# Mutants of a minibinder against acyl-CoA thioesterase YbgC

The target is the acyl-CoA thioesterase YbgC from Alphaproteobacteria.

Target sequence: MHGFPIRVFYEDTDMAGIVYHANYLKFIERARSDWVKEQGLDQNAMREQDGIVFVVRRIEADYLMTAKYDDALEVRTTVRSMTGVRLIMGQEVVRGEEVVFRAEVTAVCVTRDGHPARLPAKLRQRVH

Starting binder sequence: GVKRATIRLRLFHDAGDKENVALEIIASVPADQAPDHERHLTGYAHGKDPGFVVDAEITYHYN

Predicted starting complex, target first:
């Protein structure tokens, strides 16, 4: 399980100090980028050398509890499934033992022209 | 109990081709917060690509 700490600043919140709804999507995006790096992938090299990039095709999200300024949050990321072309990740934003936001994210790779591409070999070799 | 809503955003590169969905976001939220959530999610989508055409639908779940 991958963990990525989130520091909530006032700029992340509305006037009442509550985290903006869309910022959970930004938090989990940062965590996915860190996860990709931990897999040994350099996304700049993928783009420049292999001509492929990750794109998100689908996000299913549950807004369970609010979070506020000064909450200590963590994004937890797991791989739910992976094929030669599709990566499905489960992501949770937690505050201690409480899940405040949960998502399932479907990611694929495309060429710079937007055509379908296979996932990087490093990732494909990790899934049986 | 607390009523929920489902917000479905479908994002397209071309208003004339809504069969080619670039990104779909499906969010379950408290029902009384659904319009605010939809506006913020639409803003997020346009932050990713200002040219995205956004088709938003809210379904309320009672009982």
């Amino acid at each position: 399980m991958h963990g990525f700490p989130i520091r909530v600043f006032y700029e992340d919140t509305d006037m009442a100090g509550i985290v903006y709804h869309a910022n959970y999507l930004k938090f989990i995006e940062r965590a996915r980028s860190d996860w990709v790096k931990e897999q040994g992938l350099d996304q700049n090299a993928m783009r420049e050398q292999d001509g492929i990039v990750f794109v998100v095709r689908r996000i299913e999200a549950d807004y369970l509890m609010t979070a506020k300024y000064d909450d200590a949050l963590e994004v937890r990321t797991t791989v739910r499934s992976m094929t030669g072309v599709r990566l499905i990740m489960g992501q949770e934003v937690v505050r201690g033992e409480e899940v405040v936001f949960r998502a399932e994210v479907t990611a694929v790779c495309v060429t710079r022209d937007g055509h379908p591409a296979r996932l990087p070999a490093k990732l494909r070799q990790r899934v049986h | 109990g607390v009523k929920r809503a489902t917000i479905r955003l479908r994002l397209f590169h071309d208003a004339g081709d809504k069969e080619n969905v670039a990104l779909e976001i499906i969010a379950s939220v408290p029902a009384d917060q659904a319009p605010d959530h939809e506006r913020h999610l639409t803003g997020y989508a346009h932050g990713k690509d200002p040219g995205f055409v956004v088709d938003a639908e809210i379904t309320y779940h009672y009982n």

Every structure and binding outcome described here comes from computation, not from experiment.

## L23Y

The binder mutation L23Y is predicted to weaken binding greatly relative to the parent sequence, meaning the best design so far, here the starting one. In the binder's second strand, L23 rests against target V56, R57 and R58. The tyrosine mutant cannot be placed reliably on the target, which suggests that a large ring fits poorly in the space leucine fills. The binder keeps L23.

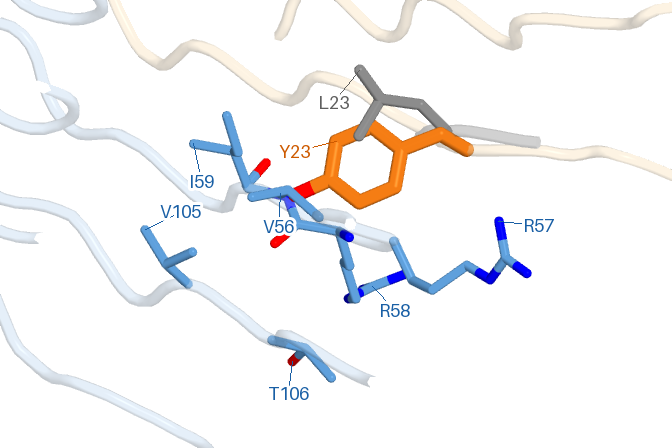
L23Y laid onto the parent pose near target V56, R57, R58 and I59, with the old side chain gray, the new one orange and target residues blue. These views use one predicted model apiece and draw its polar contacts as dashes; some don't hold up in repeat predictions, and the text doesn't count them.

## L23D and D36L

With L23D and D36L together, computed binding goes down sharply. Binder D36, in the first helix, only grazes target H21, whereas binder L23 lies along target V56 to R58. No dependable complex emerges for the mutant. Aspartate may give up too much nonpolar surface despite the nearby target arginines, although this pair alone cannot assign the loss. Neither mutation is kept.

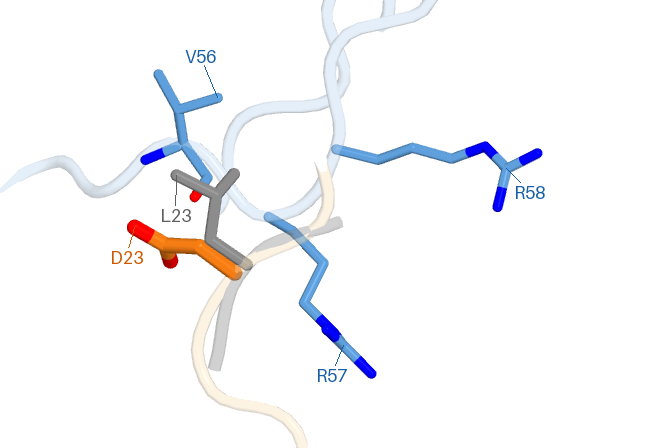
L23D with target V56, R57 and R58.

## A27V and H40Y

The predicted effect of A27V with H40Y is negative. On the binder's second strand, valine keeps alanine's contact with target Y63 and adds target A61. In the binder helix, H40 lies against target Y20 and H21, while tyrosine retains only H21. Extra bulk at either site may disturb the fit, but the two effects are not separated. The parent sequence stays as it is.

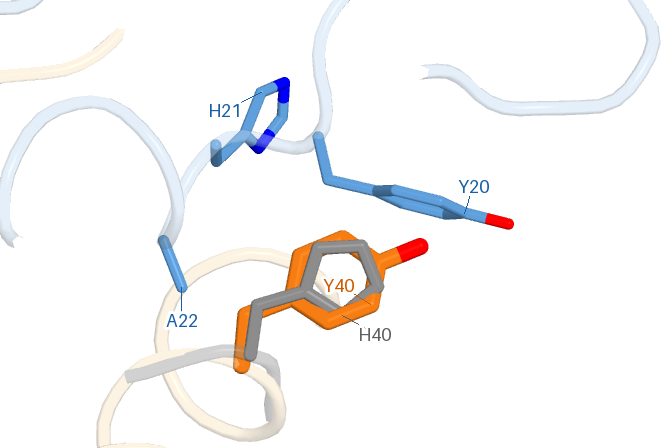
H40Y with target Y20, H21 and A22.

## V29M and H40I

Predicted binding is weaker for the mutant carrying V29M and H40I. Methionine preserves valine's contact with target Y63, but isoleucine loses target Y20 and hardly reaches H21. Elsewhere, binder H37 loses its hydrogen bond and packing with target H21, and binder S28 loses its packing with target D62.

In exchange, binder R39 gains a backbone hydrogen bond with target Y20, and binder Y44 touches target H21 and hydrogen-bonds to Y63. A branched nonpolar residue at position 40 may seat the helix less favorably, though V29M could contribute. Both mutations are dropped.

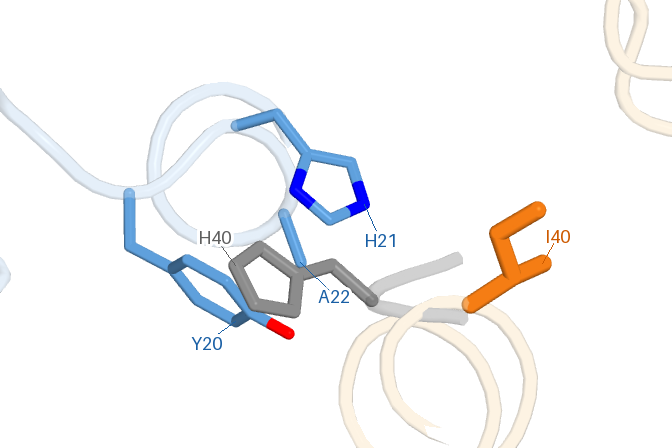
H40I beside target Y20, H21 and A22.

## I25V

Computed binding goes down with I25V. Binder I25, midway along the second strand, packs against target I59, and valine, one carbon smaller, makes only a marginal contact there. Both residues suit a strand, so the likely cost is less complete filling of a nonpolar space. Isoleucine is retained.

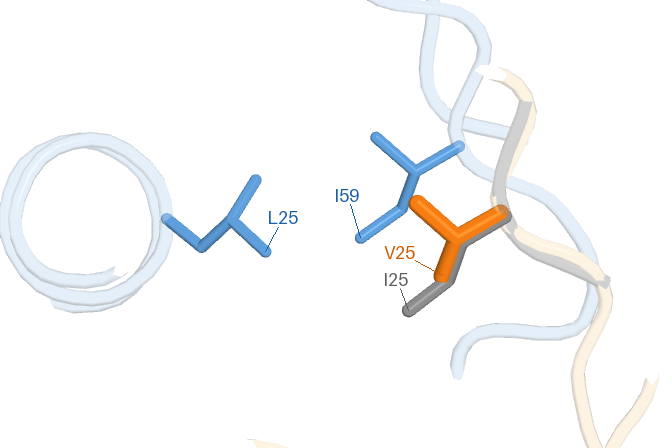
I25V with target L25 and I59.

## I26W and L41R

I26W combined with L41R has a large negative predicted effect. Binder I26 forms backbone hydrogen bonds with target I59 and A61 and lies against E60, while binder L41 in the helix lightly touches target L25 and Y63. The mutant has no trustworthy bound arrangement. Tryptophan may crowd the paired strands, or arginine may bring charge into nonpolar surroundings. Neither is carried forward.

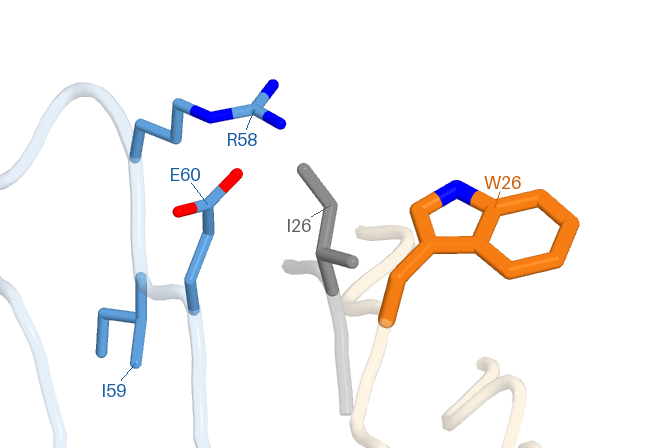
I26W with target R58, I59 and E60.

## L41F

L41F alone makes predicted binding much weaker. Although binder L41 only brushes target L25 and Y63, replacing it with phenylalanine leaves the binder's placement uncertain. Such light contacts do not explain so large a loss. One possibility is that leucine's shape helps position the helix and that a rigid ring cannot take its place. The parent sequence keeps leucine.

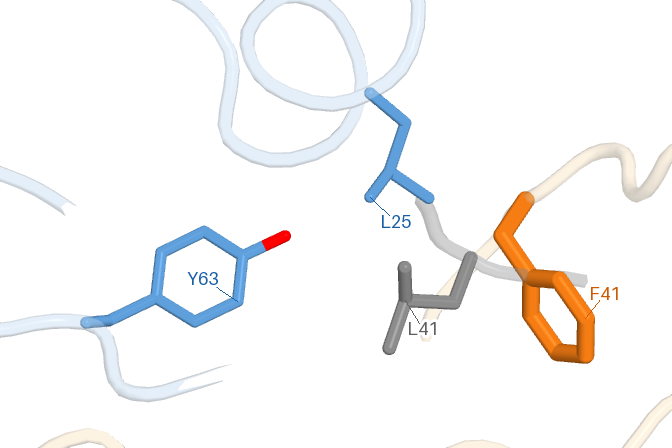
L41F laid onto the parent pose, with target L25 and Y63.

## H37T and L41V

Together, H37T and L41V are predicted to weaken binding substantially. Binder H37 hydrogen-bonds to target H21 and packs against both H21 and Y63, one helical turn from binder L41. No reliable pose is found for the mutant. Threonine and valine are shorter than the residues they replace and branch close to the backbone, which helices tend to disfavor, so reach and helix stability may both suffer. The pair is set aside.

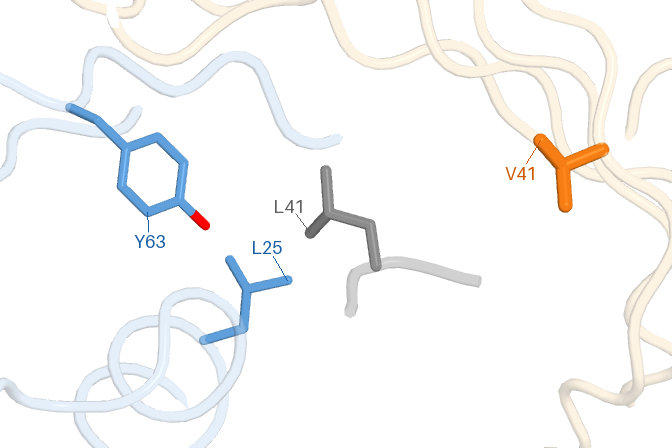
L41V superimposed on the parent pose near target L25 and Y63.

## L23E and I26R

For L23E with I26R, computed binding falls steeply. Both mutations put charges on the binder's second strand, where L23 meets target V56 to R58 and I26 meets target E60. Each new charge is opposite to one nearby on the target, yet the mutant has no well-defined complex. Nonpolar packing may matter more at these sites than potential salt bridges. The parent sequence is unchanged.

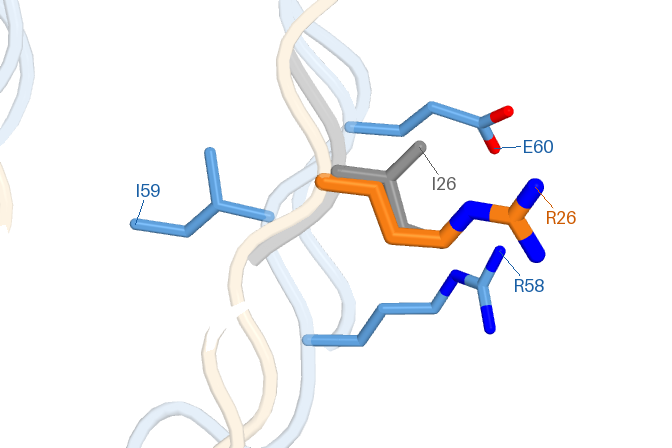
I26R beside target R58, I59 and E60.

## R4F and R8Y

The predicted effect of R4F and R8Y is strongly negative. In the binder's first strand, R4 hydrogen-bonds to the backbone of target Y63, and R8 sits near the like charge of target R58. The mutant's contacts cannot be assigned with confidence. Phenylalanine cannot supply that side-chain hydrogen bond, a loss that may outweigh any relief of repulsion at position 8, though tyrosine could carry its own cost. Both arginines stay.

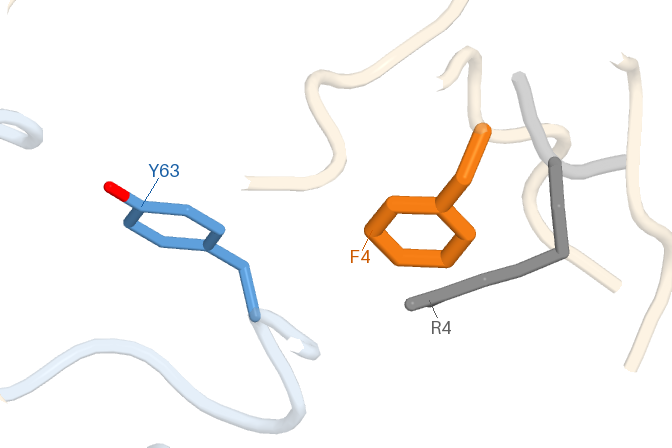
R4F laid onto the parent pose next to target Y63.

## E24Q and H40D

E24Q with H40D leaves predicted binding about the same. Binder Q24 keeps the backbone hydrogen bonds to target R57 and I59 but lacks glutamate's salt bridge to R58. Binder D40 still touches target H21, without histidine's contact to Y20. Either these two lost contacts contribute little, or the mutations offset each other. With no gain, the parent sequence is retained.

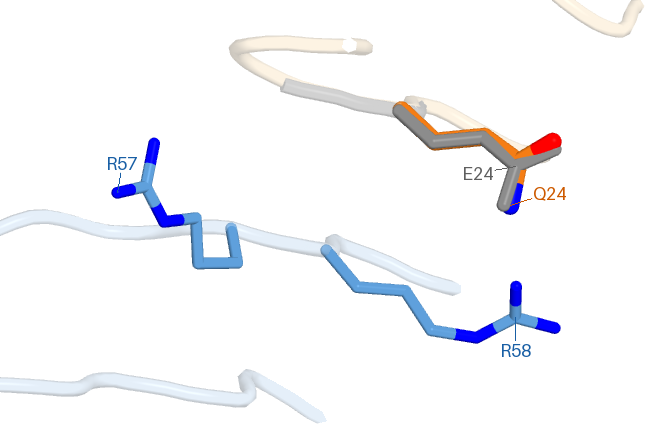
E24Q with target R57 and R58.

## R4A and I25T

Predicted binding is far weaker when R4A accompanies I25T. Alanine removes the binder side chain that reaches the backbone of target Y63, and threonine puts a smaller, polar group where isoleucine meets target I59. The mutant does not settle into a credible pose. The result agrees with the other replacements at positions 4 and 25, but the share of each is unknown. Neither mutation is adopted.

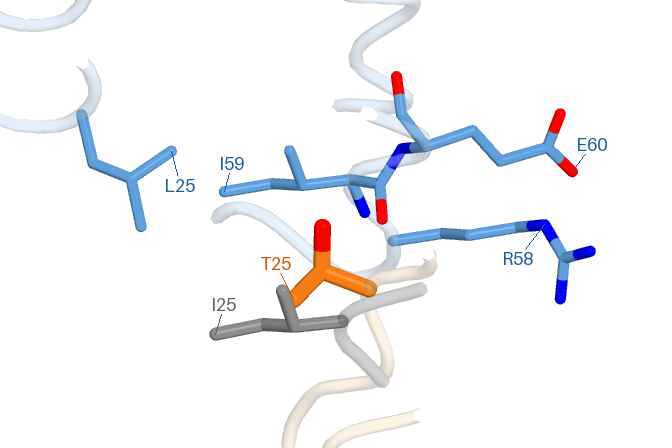
I25T overlaid on the parent pose, with target L25, R58, I59 and E60.

## D36L

On its own, D36L has an essentially neutral predicted effect. Leucine in the binder helix lies against target H21, which aspartate scarcely reaches, but the added contact brings no clear benefit. This points to L23D as the main cause of the loss in the earlier mutant combining L23D and D36L. The binder keeps D36.

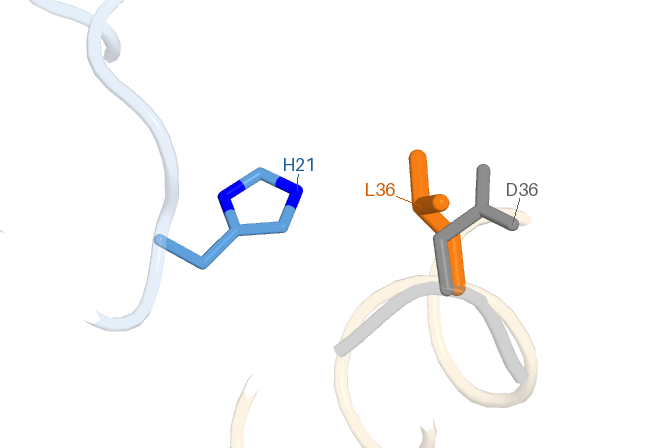
D36L with target H21.

## S28D and Y44T

S28D paired with Y44T sends computed binding far down. Binder S28 shares backbone hydrogen bonds with target A61 and Y63 and touches D62, while binder Y44 covers the target's helical residues A22, L25 and K26. The mutant's position on the target is unresolved. Aspartate may be repelled by target D62, and threonine probably cannot cover the same surface as tyrosine. Both mutations are discarded.

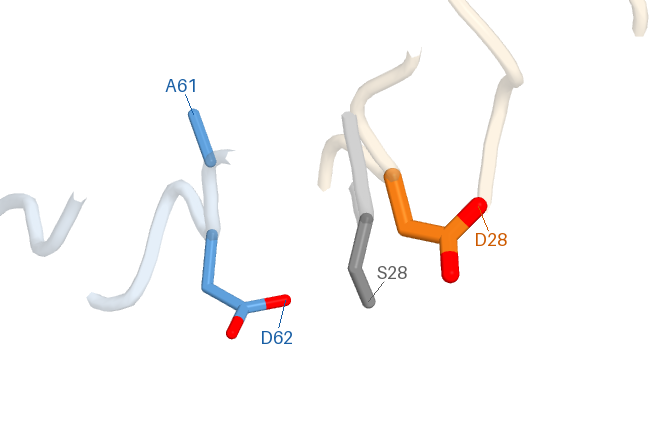
S28D with target A61 and D62.

## A22L and Y44R

The binder mutations A22L and Y44R are predicted to weaken binding severely. Binder A22, in the second strand, makes a backbone hydrogen bond with target R57, and binder Y44 lies across a target helix. No convincing complex is obtained. Leucine may crowd the strand, or arginine may be a poor substitute for an aromatic ring beside the positive target K26. The parent sequence again stays in place.

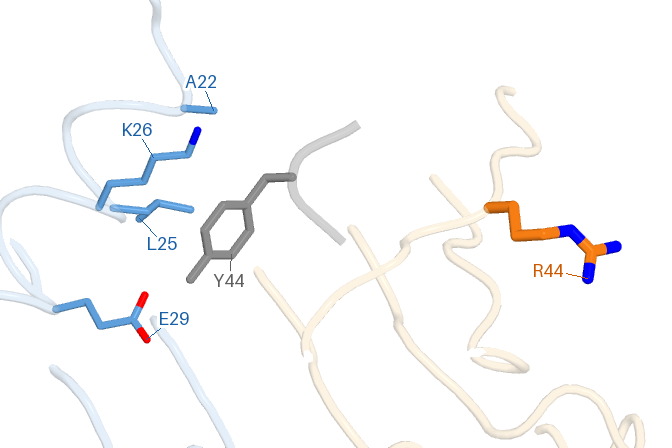
Y44R laid onto the parent pose, with target A22, L25, K26 and E29.

## S28H

S28H is predicted to strengthen binding. Histidine preserves serine's backbone hydrogen bonds with target A61 and Y63 and its contact with D62, and it also packs against and hydrogen-bonds to target E60. A longer side chain that can donate a hydrogen bond plausibly suits this acidic stretch. The gain comes even though binder I25 loses its packing with target I59, so that contact alone may not explain the preference for isoleucine. S28H enters the parent sequence.

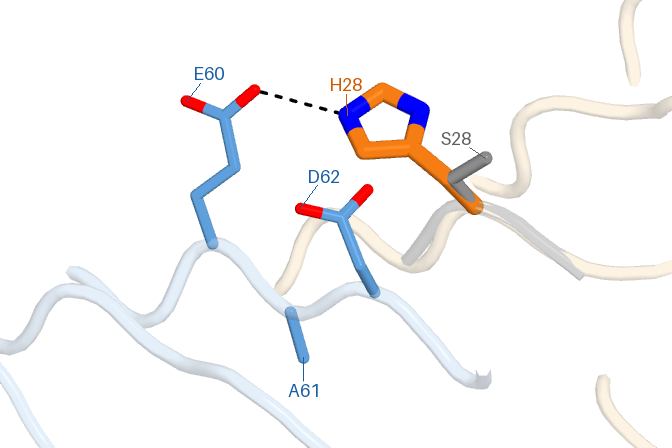
S28H with target E60, A61 and D62.

## E24L and H28L

Against the new parent sequence, E24L with H28L gives much weaker predicted binding. Leucine can form neither the salt bridge from binder E24 to target R58 nor the hydrogen bond from binder H28 to target E60, and the mutant lacks a reliable pose. Since the mutant containing E24Q tolerates losing the salt bridge, the likelier causes are the loss of histidine or the placing of nonpolar groups against charged ones. E24 and H28 are kept.

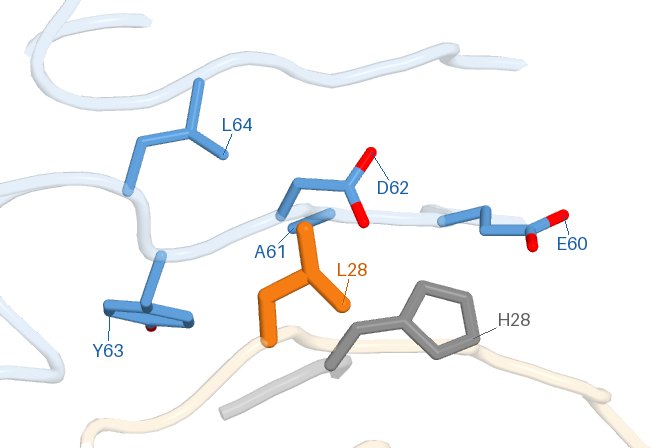
H28L laid onto the parent pose near target E60, A61, D62 and Y63.

## D14S and H40Q

Computed binding goes up with D14S and H40Q. Binder position 14 lies in a loop and has no lasting target contact as either residue. Binder Q40 keeps histidine's packing against target Y20 and H21 and adds a hydrogen bond to the H21 backbone, while binder D36 also gains a hydrogen bond to target H21. The flexible, polar glutamine is the more evident explanation, but no mutant separates it from D14S. Both join S28H in the parent sequence.

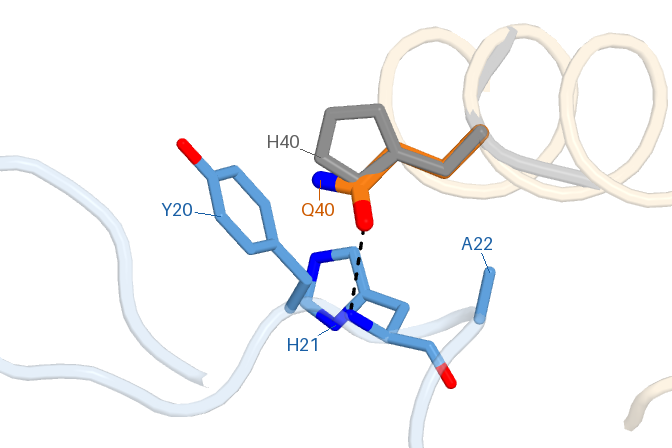
H40Q with target Y20, H21 and A22.

## V2P and L11F

The predicted effect of V2P with L11F is positive. Neither binder position 2, in a loop, nor position 11, in the first strand, contacts the target consistently before or after mutation. Elsewhere, binder Y44 gains a hydrogen bond to target E29, while packing is lost between binder L23 and target R58 and between binder H28 and target E60. These shifts do not clearly explain the gain, which may arise indirectly through the binder's fold. Both mutations are carried forward.

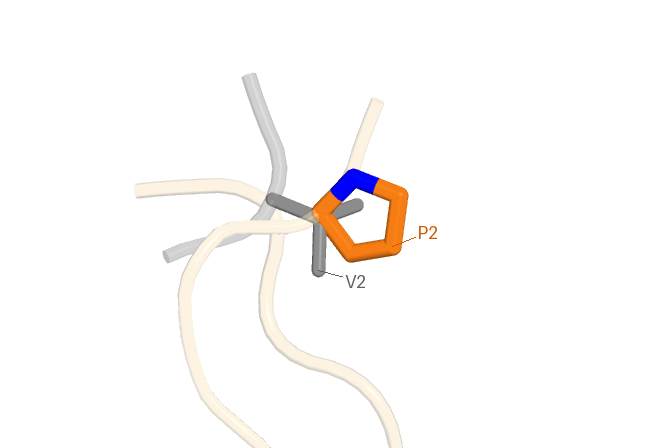
V2P in the binder, with no target residue close enough to be drawn.

## The final sequence

The best design overall carries V2P, L11F, D14S, S28H and H40Q, and its predicted binding is much stronger than that of the starting binder.

Final binder sequence: GPKRATIRLRFFHSAGDKENVALEIIAHVPADQAPDHERQLTGYAHGKDPGFVVDAEITYHYN

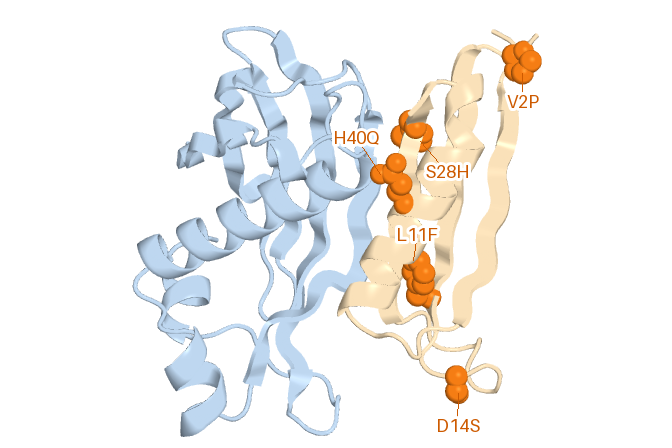
The whole final complex, with the target pale blue, the binder pale orange and the side chains that differ from the start as orange spheres.

## What the predictions favor against YbgC

The predictions favor a binder strand paired with the target strand from R57 to Y63, through backbone hydrogen bonds at binder positions 22, 24, 26 and 28. Along it, they prefer medium-sized aliphatic side chains, with leucine at 23 against target V56 and R57 and isoleucine at 25. Isoleucine at 26 is also favored, though only paired mutations test it. Position 28 does best with histidine, which hydrogen-bonds to target E60. Binder E24 forms a salt bridge with target R58 that may be dispensable. Binder A27 and V29 lie against target Y63, whose backbone accepts a hydrogen bond from binder R4.

The binder helix supplies the rest of the modelled interface. Polar side chains are favored around target H21, namely binder D36, H37 and Q40, although position 36 also accepts leucine. In the final complex, binder Q40 reaches the backbone of both target H21 and A22. Binder L41 rests on target L25, binder Y44 covers target L25 and K26, and target E29 takes a hydrogen bond from binder Y44 and a salt bridge from binder K48.

The clearest things to avoid, according to the predictions, are tyrosine or an acidic residue at binder position 23, a smaller side chain at 25 and phenylalanine at 41. With less certainty, the double mutants also argue against removing binder R4, H37 or Y44, against tryptophan or arginine at 26, against aspartate or leucine at 28, and against tyrosine or isoleucine at 40.